Redesigning a minibinder for a Streptomyces SMI1/KNR4 family protein

The binder covers a surface of strands and loops on a Streptomyces SMI1/KNR4 family protein, where aromatic rings lie among prolines, glycines and acidic side chains. It is 69 residues long and meets this surface mainly with two helices. Structures and binding effects here are a prediction model's presumably sensible guesses, not measurements.

Target sequence: MELLRRQELAVDVEFYALWAEDADEADPGESPDPVEEGLLLSADRHLCIGTGGHTHQAAFVTEVWDEEPPQADVGAWEGSADAEWYCRSGEVMLWSYGGPSEPAIELGRSDTWWRVRVQVAGRRRVRELAQQEVPVGVERFLLQFWPA

Starting binder: MTREERIKMLQNARKDFLIKQFYANIKIQAKTPSDLLAIELILEKMVSRMDIEPEKVQRVKDLIEELKQ

In silico complex, binder last:
Amino acid sequence: MELLRRQELAVDVEFYALWAEDADEADPGESPDPVEEGLLLSADRHLCIGTGGHTHQAAFVTEVWDEEPPQADVGAWEGSADAEWYCRSGEVMLWSYGGPSEPAIELGRSDTWWRVRVQVAGRRRVRELAQQEVPVGVERFLLQFWPA
Amino acid sequence: MTREERIKMLQNARKDFLIKQFYANIKIQAKTPSDLLAIELILEKMVSRMDIEPEKVQRVKDLIEELKQ
């Protein structure tokens, strides 16, 4: 197993959610409703990631692997979820209502079904803080992609 | 095309979708006065970045005011 690419993003979150789209998606369809206490939902043309805070900026690390990455150490993350998701362009944008976050996530292959794993830390803490201020970098996500 | 121009184009291509979903989510998610403040700030961000029709913006503003009462 080999790590092919790693990126870091600061991602705006609104209504406890953000979502991934293929960068070339012309017609997004309907996004799902905000996820109640969920972490990951694959729906229609979106991969929706639920967060612990109503409105905040989350820290993302994204990784692309040639096959399933090593399992994390016990206790490193508060939650984990897997999904499968198709990406035609090989480029992914993470969206909130104010628009996409930069940079785009480069997958390195087009027309591919991906296994996607999201892992979260700081989820409980951001929920506590977000009621009184706009937290920055408190909730942290690891988003991993490998070919399905 | 510059990165900034591409982002603007992507935002405007999604503006009708975004304002529609934003309106729907207010009805579900506006539970506290601080939620309503956050919602107003999000709307300001959307309007500053996208060419949303004034009628759609006003519809959202009307909903926010209704919920404050």

Each candidate makes replacements in the baseline, the best binder so far. They are carried forward only if the candidate comes out ahead.

1. What does F22L+N25D do in the first helix? The candidate comes out behind in the prediction. Both positions still touch target F15 but lose target Y97, and D25 hydrogen-bonds to target H54 instead. The binder shifts, so the cost may extend beyond these side chains.

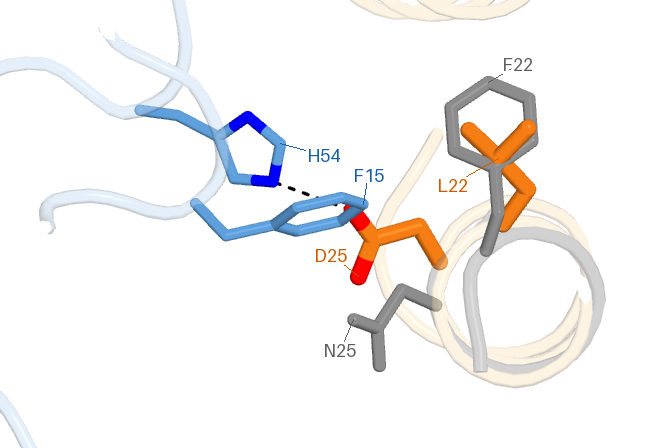
F22L+N25D near target F15 and H54, with the old binder laid onto the new pose; old side chains are gray, new ones orange and target residues blue. Throughout, dashed lines are the polar contacts of just the one model drawn; a bond that most other predictions lack is treated as absent in the text.

2. How does R14W+M46V, one replacement in each helix, fare? It falls far behind, with no reliable placement on the target. In the baseline, R14 forms a salt bridge with target E21 and a hydrogen bond to the target E25 backbone, while M46 touches target Y97. Losing the positive charge is a plausible cause.

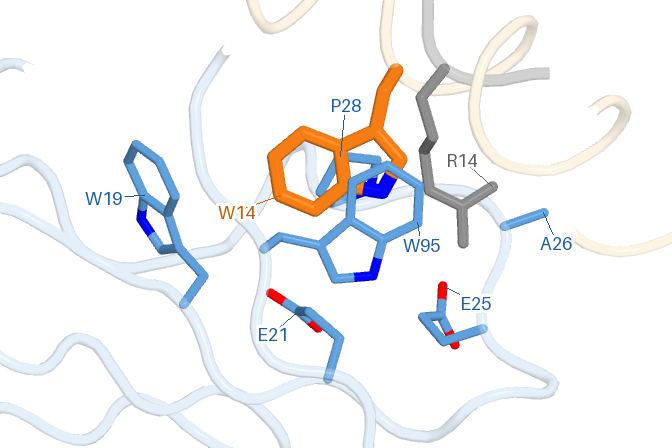
R14W among target E21, E25, P28 and W95.

3. What about F17T+F22M, in the first helix? The prediction puts it about level with the baseline. Threonine keeps only E30 of the target's P28 to S31 stretch, while methionine still reaches target F15 and Y97. Neither phenylalanine seems essential.

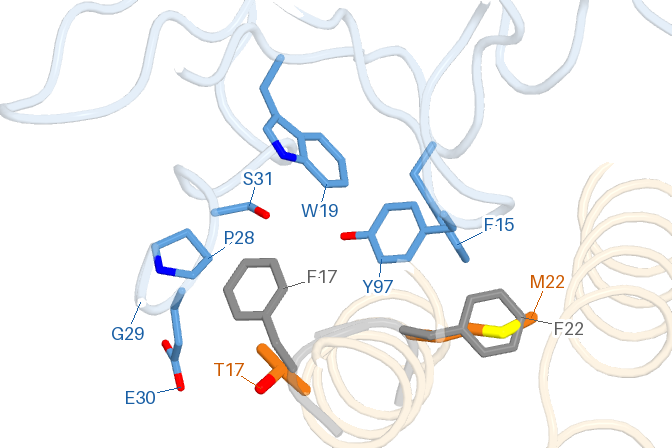
F17T+F22M with target F15, Y97 and P28 to S31.

4. Where does F17W+R49K land? It comes out far ahead in the prediction and becomes the baseline. The larger ring at 17 adds target W19, P32 and H46 and hydrogen-bonds to the target E30 backbone. In the second helix, K49 preserves arginine's bond to the target G98 backbone. Fuller packing may explain the gain, but neither replacement is tested alone.

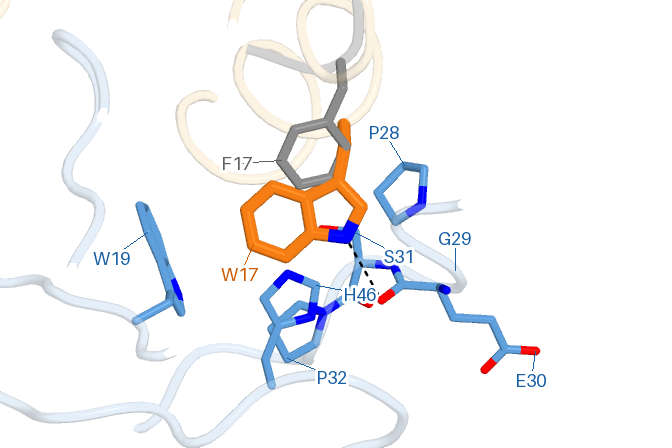
F17W among target W19, P28, E30, P32 and H46.

5. What follows from A38K+K45G in the second helix? This candidate ends far behind. Position 38 trades target H54 for T55 and a bond to the A130 backbone, while G45 gives up the salt bridge to target E14. Glycine may also loosen the helix.

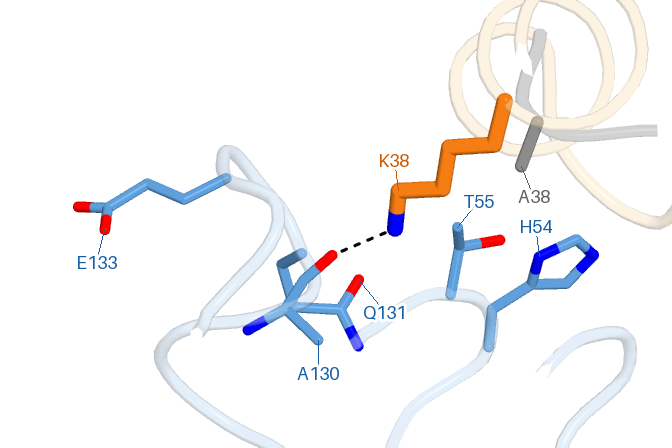
A38K near target H54, T55 and A130.

6. How does R14E+W17N compare? It trails by a wide margin, and no dependable complex is predicted. An acid replaces the arginine paired with target E21, probably causing repulsion, and asparagine offers little of tryptophan's packing surface.

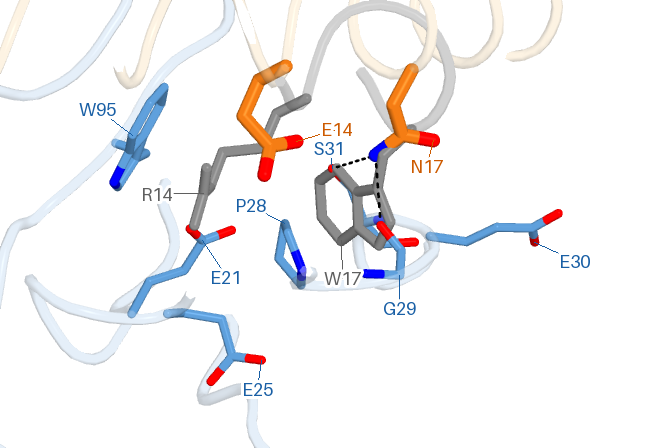
R14E+W17N with target E21, E25, P28 and S31.

7. What is the effect of R3A+A38Q? The prediction places it behind. Near the start of the first helix, alanine only grazes target E102, which arginine lay against, while Q38 stays on target H54. Removing a positive charge near an acid may contribute.

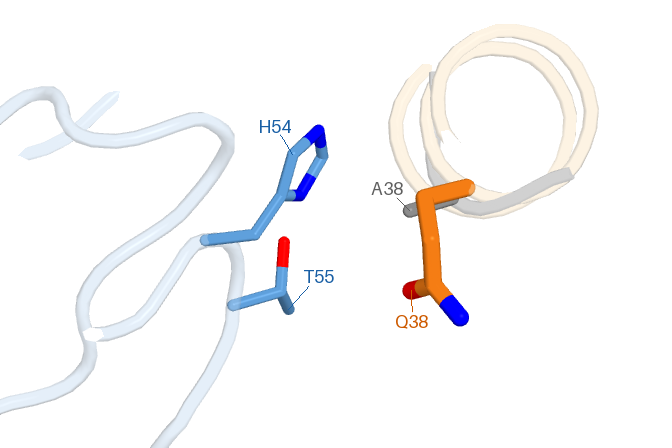
A38Q beside target H54 and T55.

8. And W17F+N25D? It finishes roughly even with the baseline. Phenylalanine retains target W19, S31 and H46, and D25 keeps the hydrogen bond to target Y97. Tryptophan's bond to the target E30 backbone thus looks dispensable, which cautions against crediting W17 alone for candidate 4.

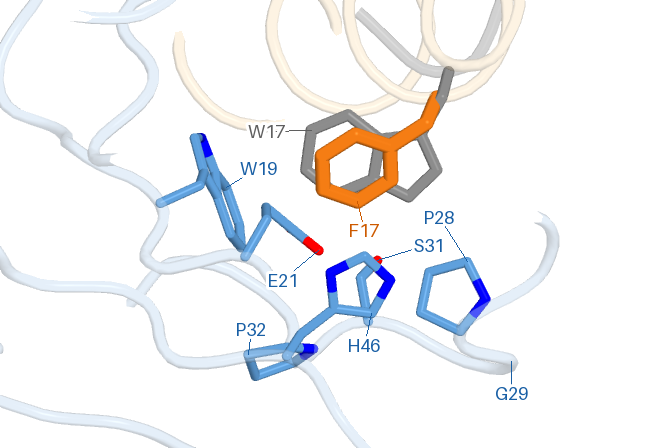
W17F among target W19, S31 and H46.

9. What happens with D35L+K49S, at opposite ends of the second helix? The candidate comes out far behind. Leucine cannot make aspartate's hydrogen bond to target Y16 and rests on target H54 instead, while the short serine scarcely reaches target G98. Either lost hydrogen bond could matter.

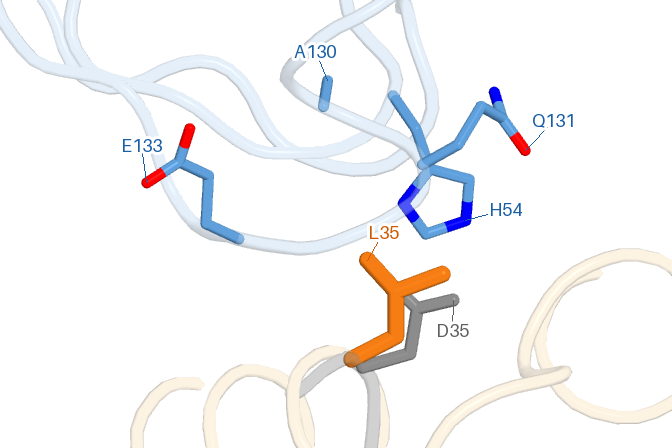
D35L near target H54, A130 and Q131, with the old binder laid onto the new pose.

10. How does A13T+K49G turn out? It lands far behind in the prediction. Position 13, in the first helix, has only a glancing contact with target P28 to lose. The likelier cause is G49, which drops the bond to the target G98 backbone and may weaken its helix, though threonine also suits helices less than alanine does.

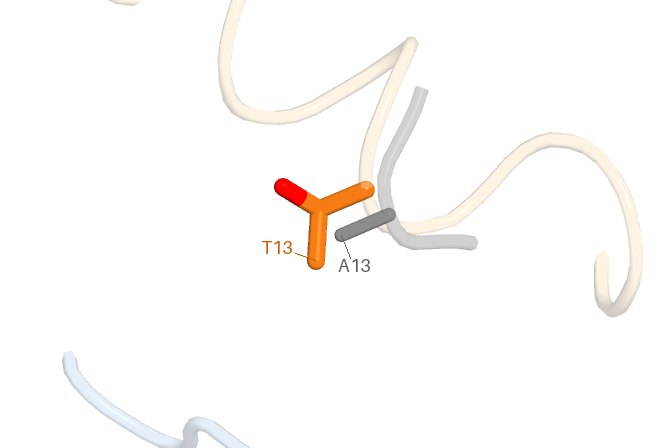
A13T, with no target residue close enough to draw.

11. What does R14E+F22Y bring? It drops far behind, and its position on the target is uncertain. Tyrosine adds a hydroxyl to the ring that lay against target F15 and Y97. The charge reversal facing target E21, shared with candidate 6, is the stronger suspect.

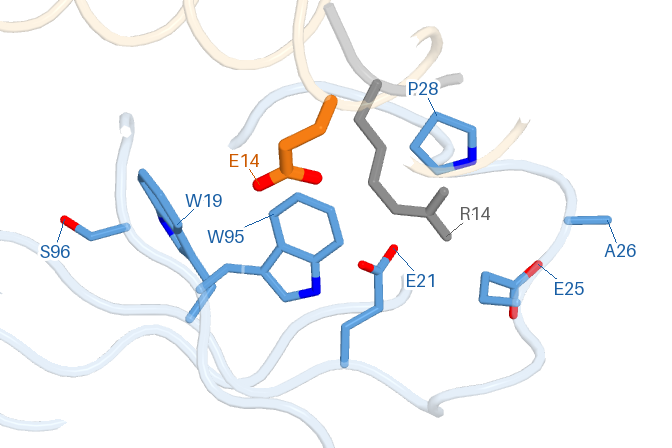
R14E near target E21, E25 and W95, with the candidate laid onto the earlier design's pose.

12. Where does L10W+T32D stand? Behind the baseline, according to the prediction. In the first helix, W10 keeps target W95 and adds E21, while D32, in the connecting loop, still hydrogen-bonds to target Q131 but packs less. Binder Q11 loses its bond to target G98, perhaps displaced by its bulkier neighbor.

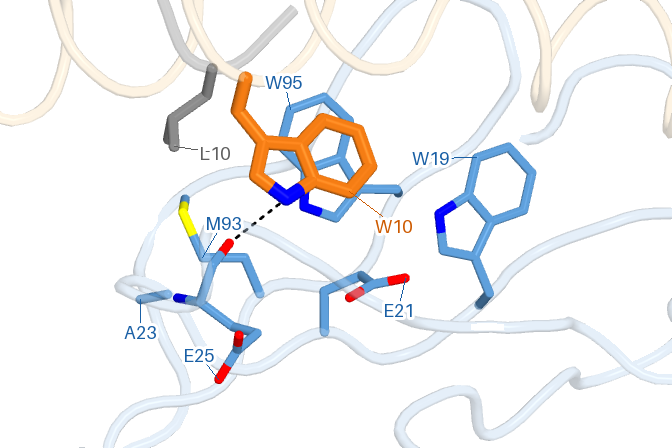
L10W beside target E21, M93 and W95.

13. What comes of L18H+F22Y? The result is far behind. In the first helix, H18 trades target W19 for W95 and bonds to the Y97 backbone, while Y22 loses target Y97. The binder shifts, suggesting that polar groups fit poorly in this aromatic patch.

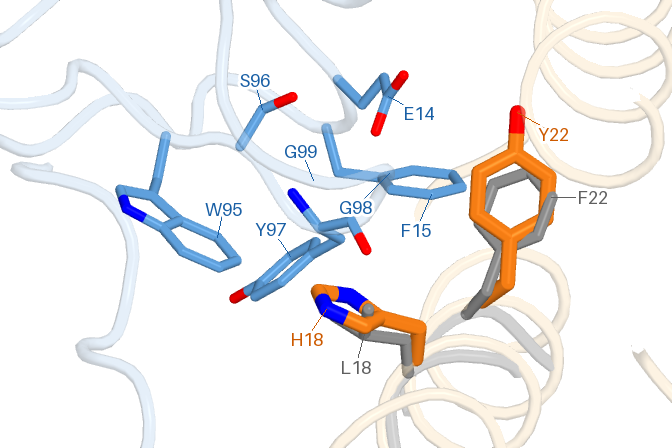
L18H+F22Y near target F15, W95 and Y97, with the old binder laid onto the new pose.

14. How does Q11I+A24F do in the first helix? It comes out about level. Isoleucine exchanges the hydrogen bond to target G98 for nonpolar contact with target P100, possibly an even trade. F24 loses alanine's contact with target P34.

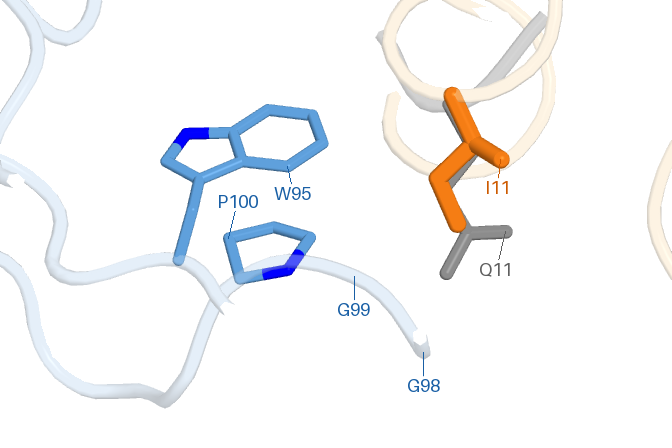
Q11I with target W95, G98, G99 and P100.

15. What about F22L+I42T? This pair comes out ahead in the prediction and becomes the baseline. Unlike in candidate 1, L22 holds both target F15 and Y97. In the second helix, T42 stays against target E14 and swaps F15 for Y97. Smaller side chains may settle better around these rings, though their separate effects are unknown.

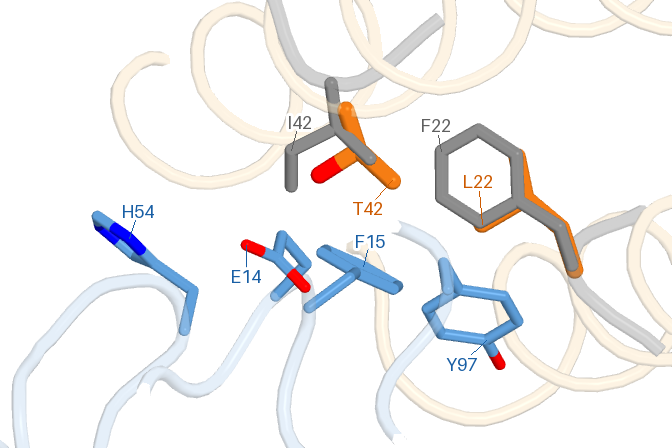
F22L+I42T among target E14, F15, H54 and Y97.

16. How does R14N+D35I fare? The prediction leaves it far behind. Short, neutral asparagine loses the salt bridge to target E21 and the bond to the E25 backbone, while isoleucine loses the hydrogen bond to target Y16. Each helix appears to give up a polar anchor.

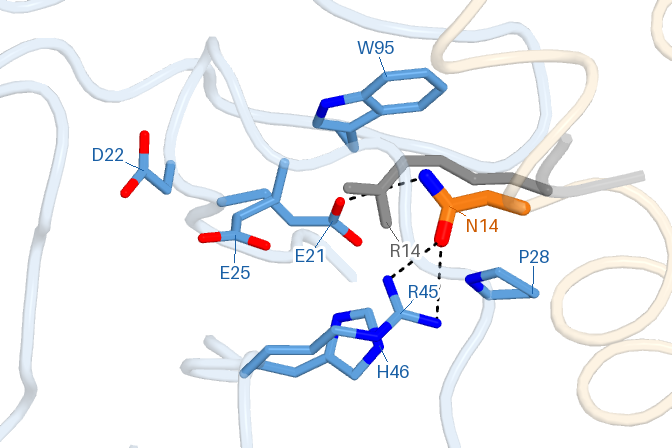
R14N near target E21, E25 and W95.

17. What does M9R+Q29N do in the first helix? It roughly ties with the baseline, which stays. Position 9 has no lasting target contact before or after, and N29 touches target F15 and Y16 as glutamine does.

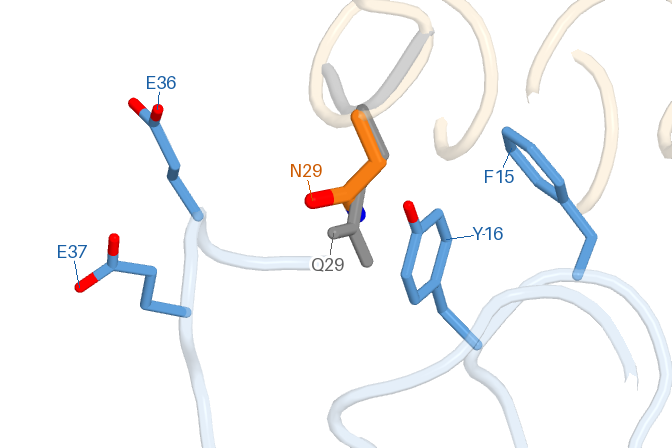
Q29N beside target F15 and Y16.

The best design overall is candidate 15, which carries F17W+F22L+I42T+R49K. It comes out far ahead of the start, with a confidently predicted interface.

Final binder: MTREERIKMLQNARKDWLIKQLYANIKIQAKTPSDLLAIELTLEKMVSKMDIEPEKVQRVKDLIEELKQ

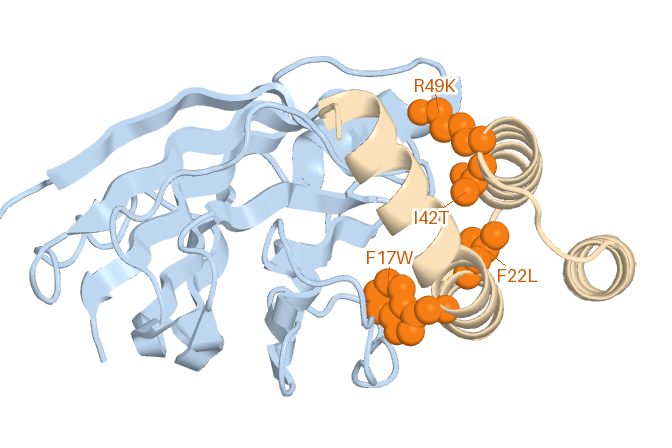
The whole final complex, with the target pale blue, the binder pale orange and side chains that differ from the start as orange spheres.

The predictions favor a nonpolar center ringed by polar anchors, though paired replacements make each position's role an inference. In the center, they favor an aromatic ring at binder position 17 against target W19 and H46, and leucines at 10 and 18 along target W95 and Y97. Position 22 accepts leucine, methionine or phenylalanine where contact with both target F15 and Y97 survives. Target Y97 also takes a hydrogen bond from binder position 25 and contact from binder T42 and M46.

Around that center, the favored binder anchors are R14 for target E21 and E25, D35 for target Y16, K45 for target E14, and a long hydrogen-bond donor such as K49 for the target G98 backbone. Every candidate that replaces R14 comes out far behind. The predictions also argue against nonpolar residues at binder position 35, very short side chains at 45 or 49, polar rings at 18 and 22, and possibly extra bulk at 10.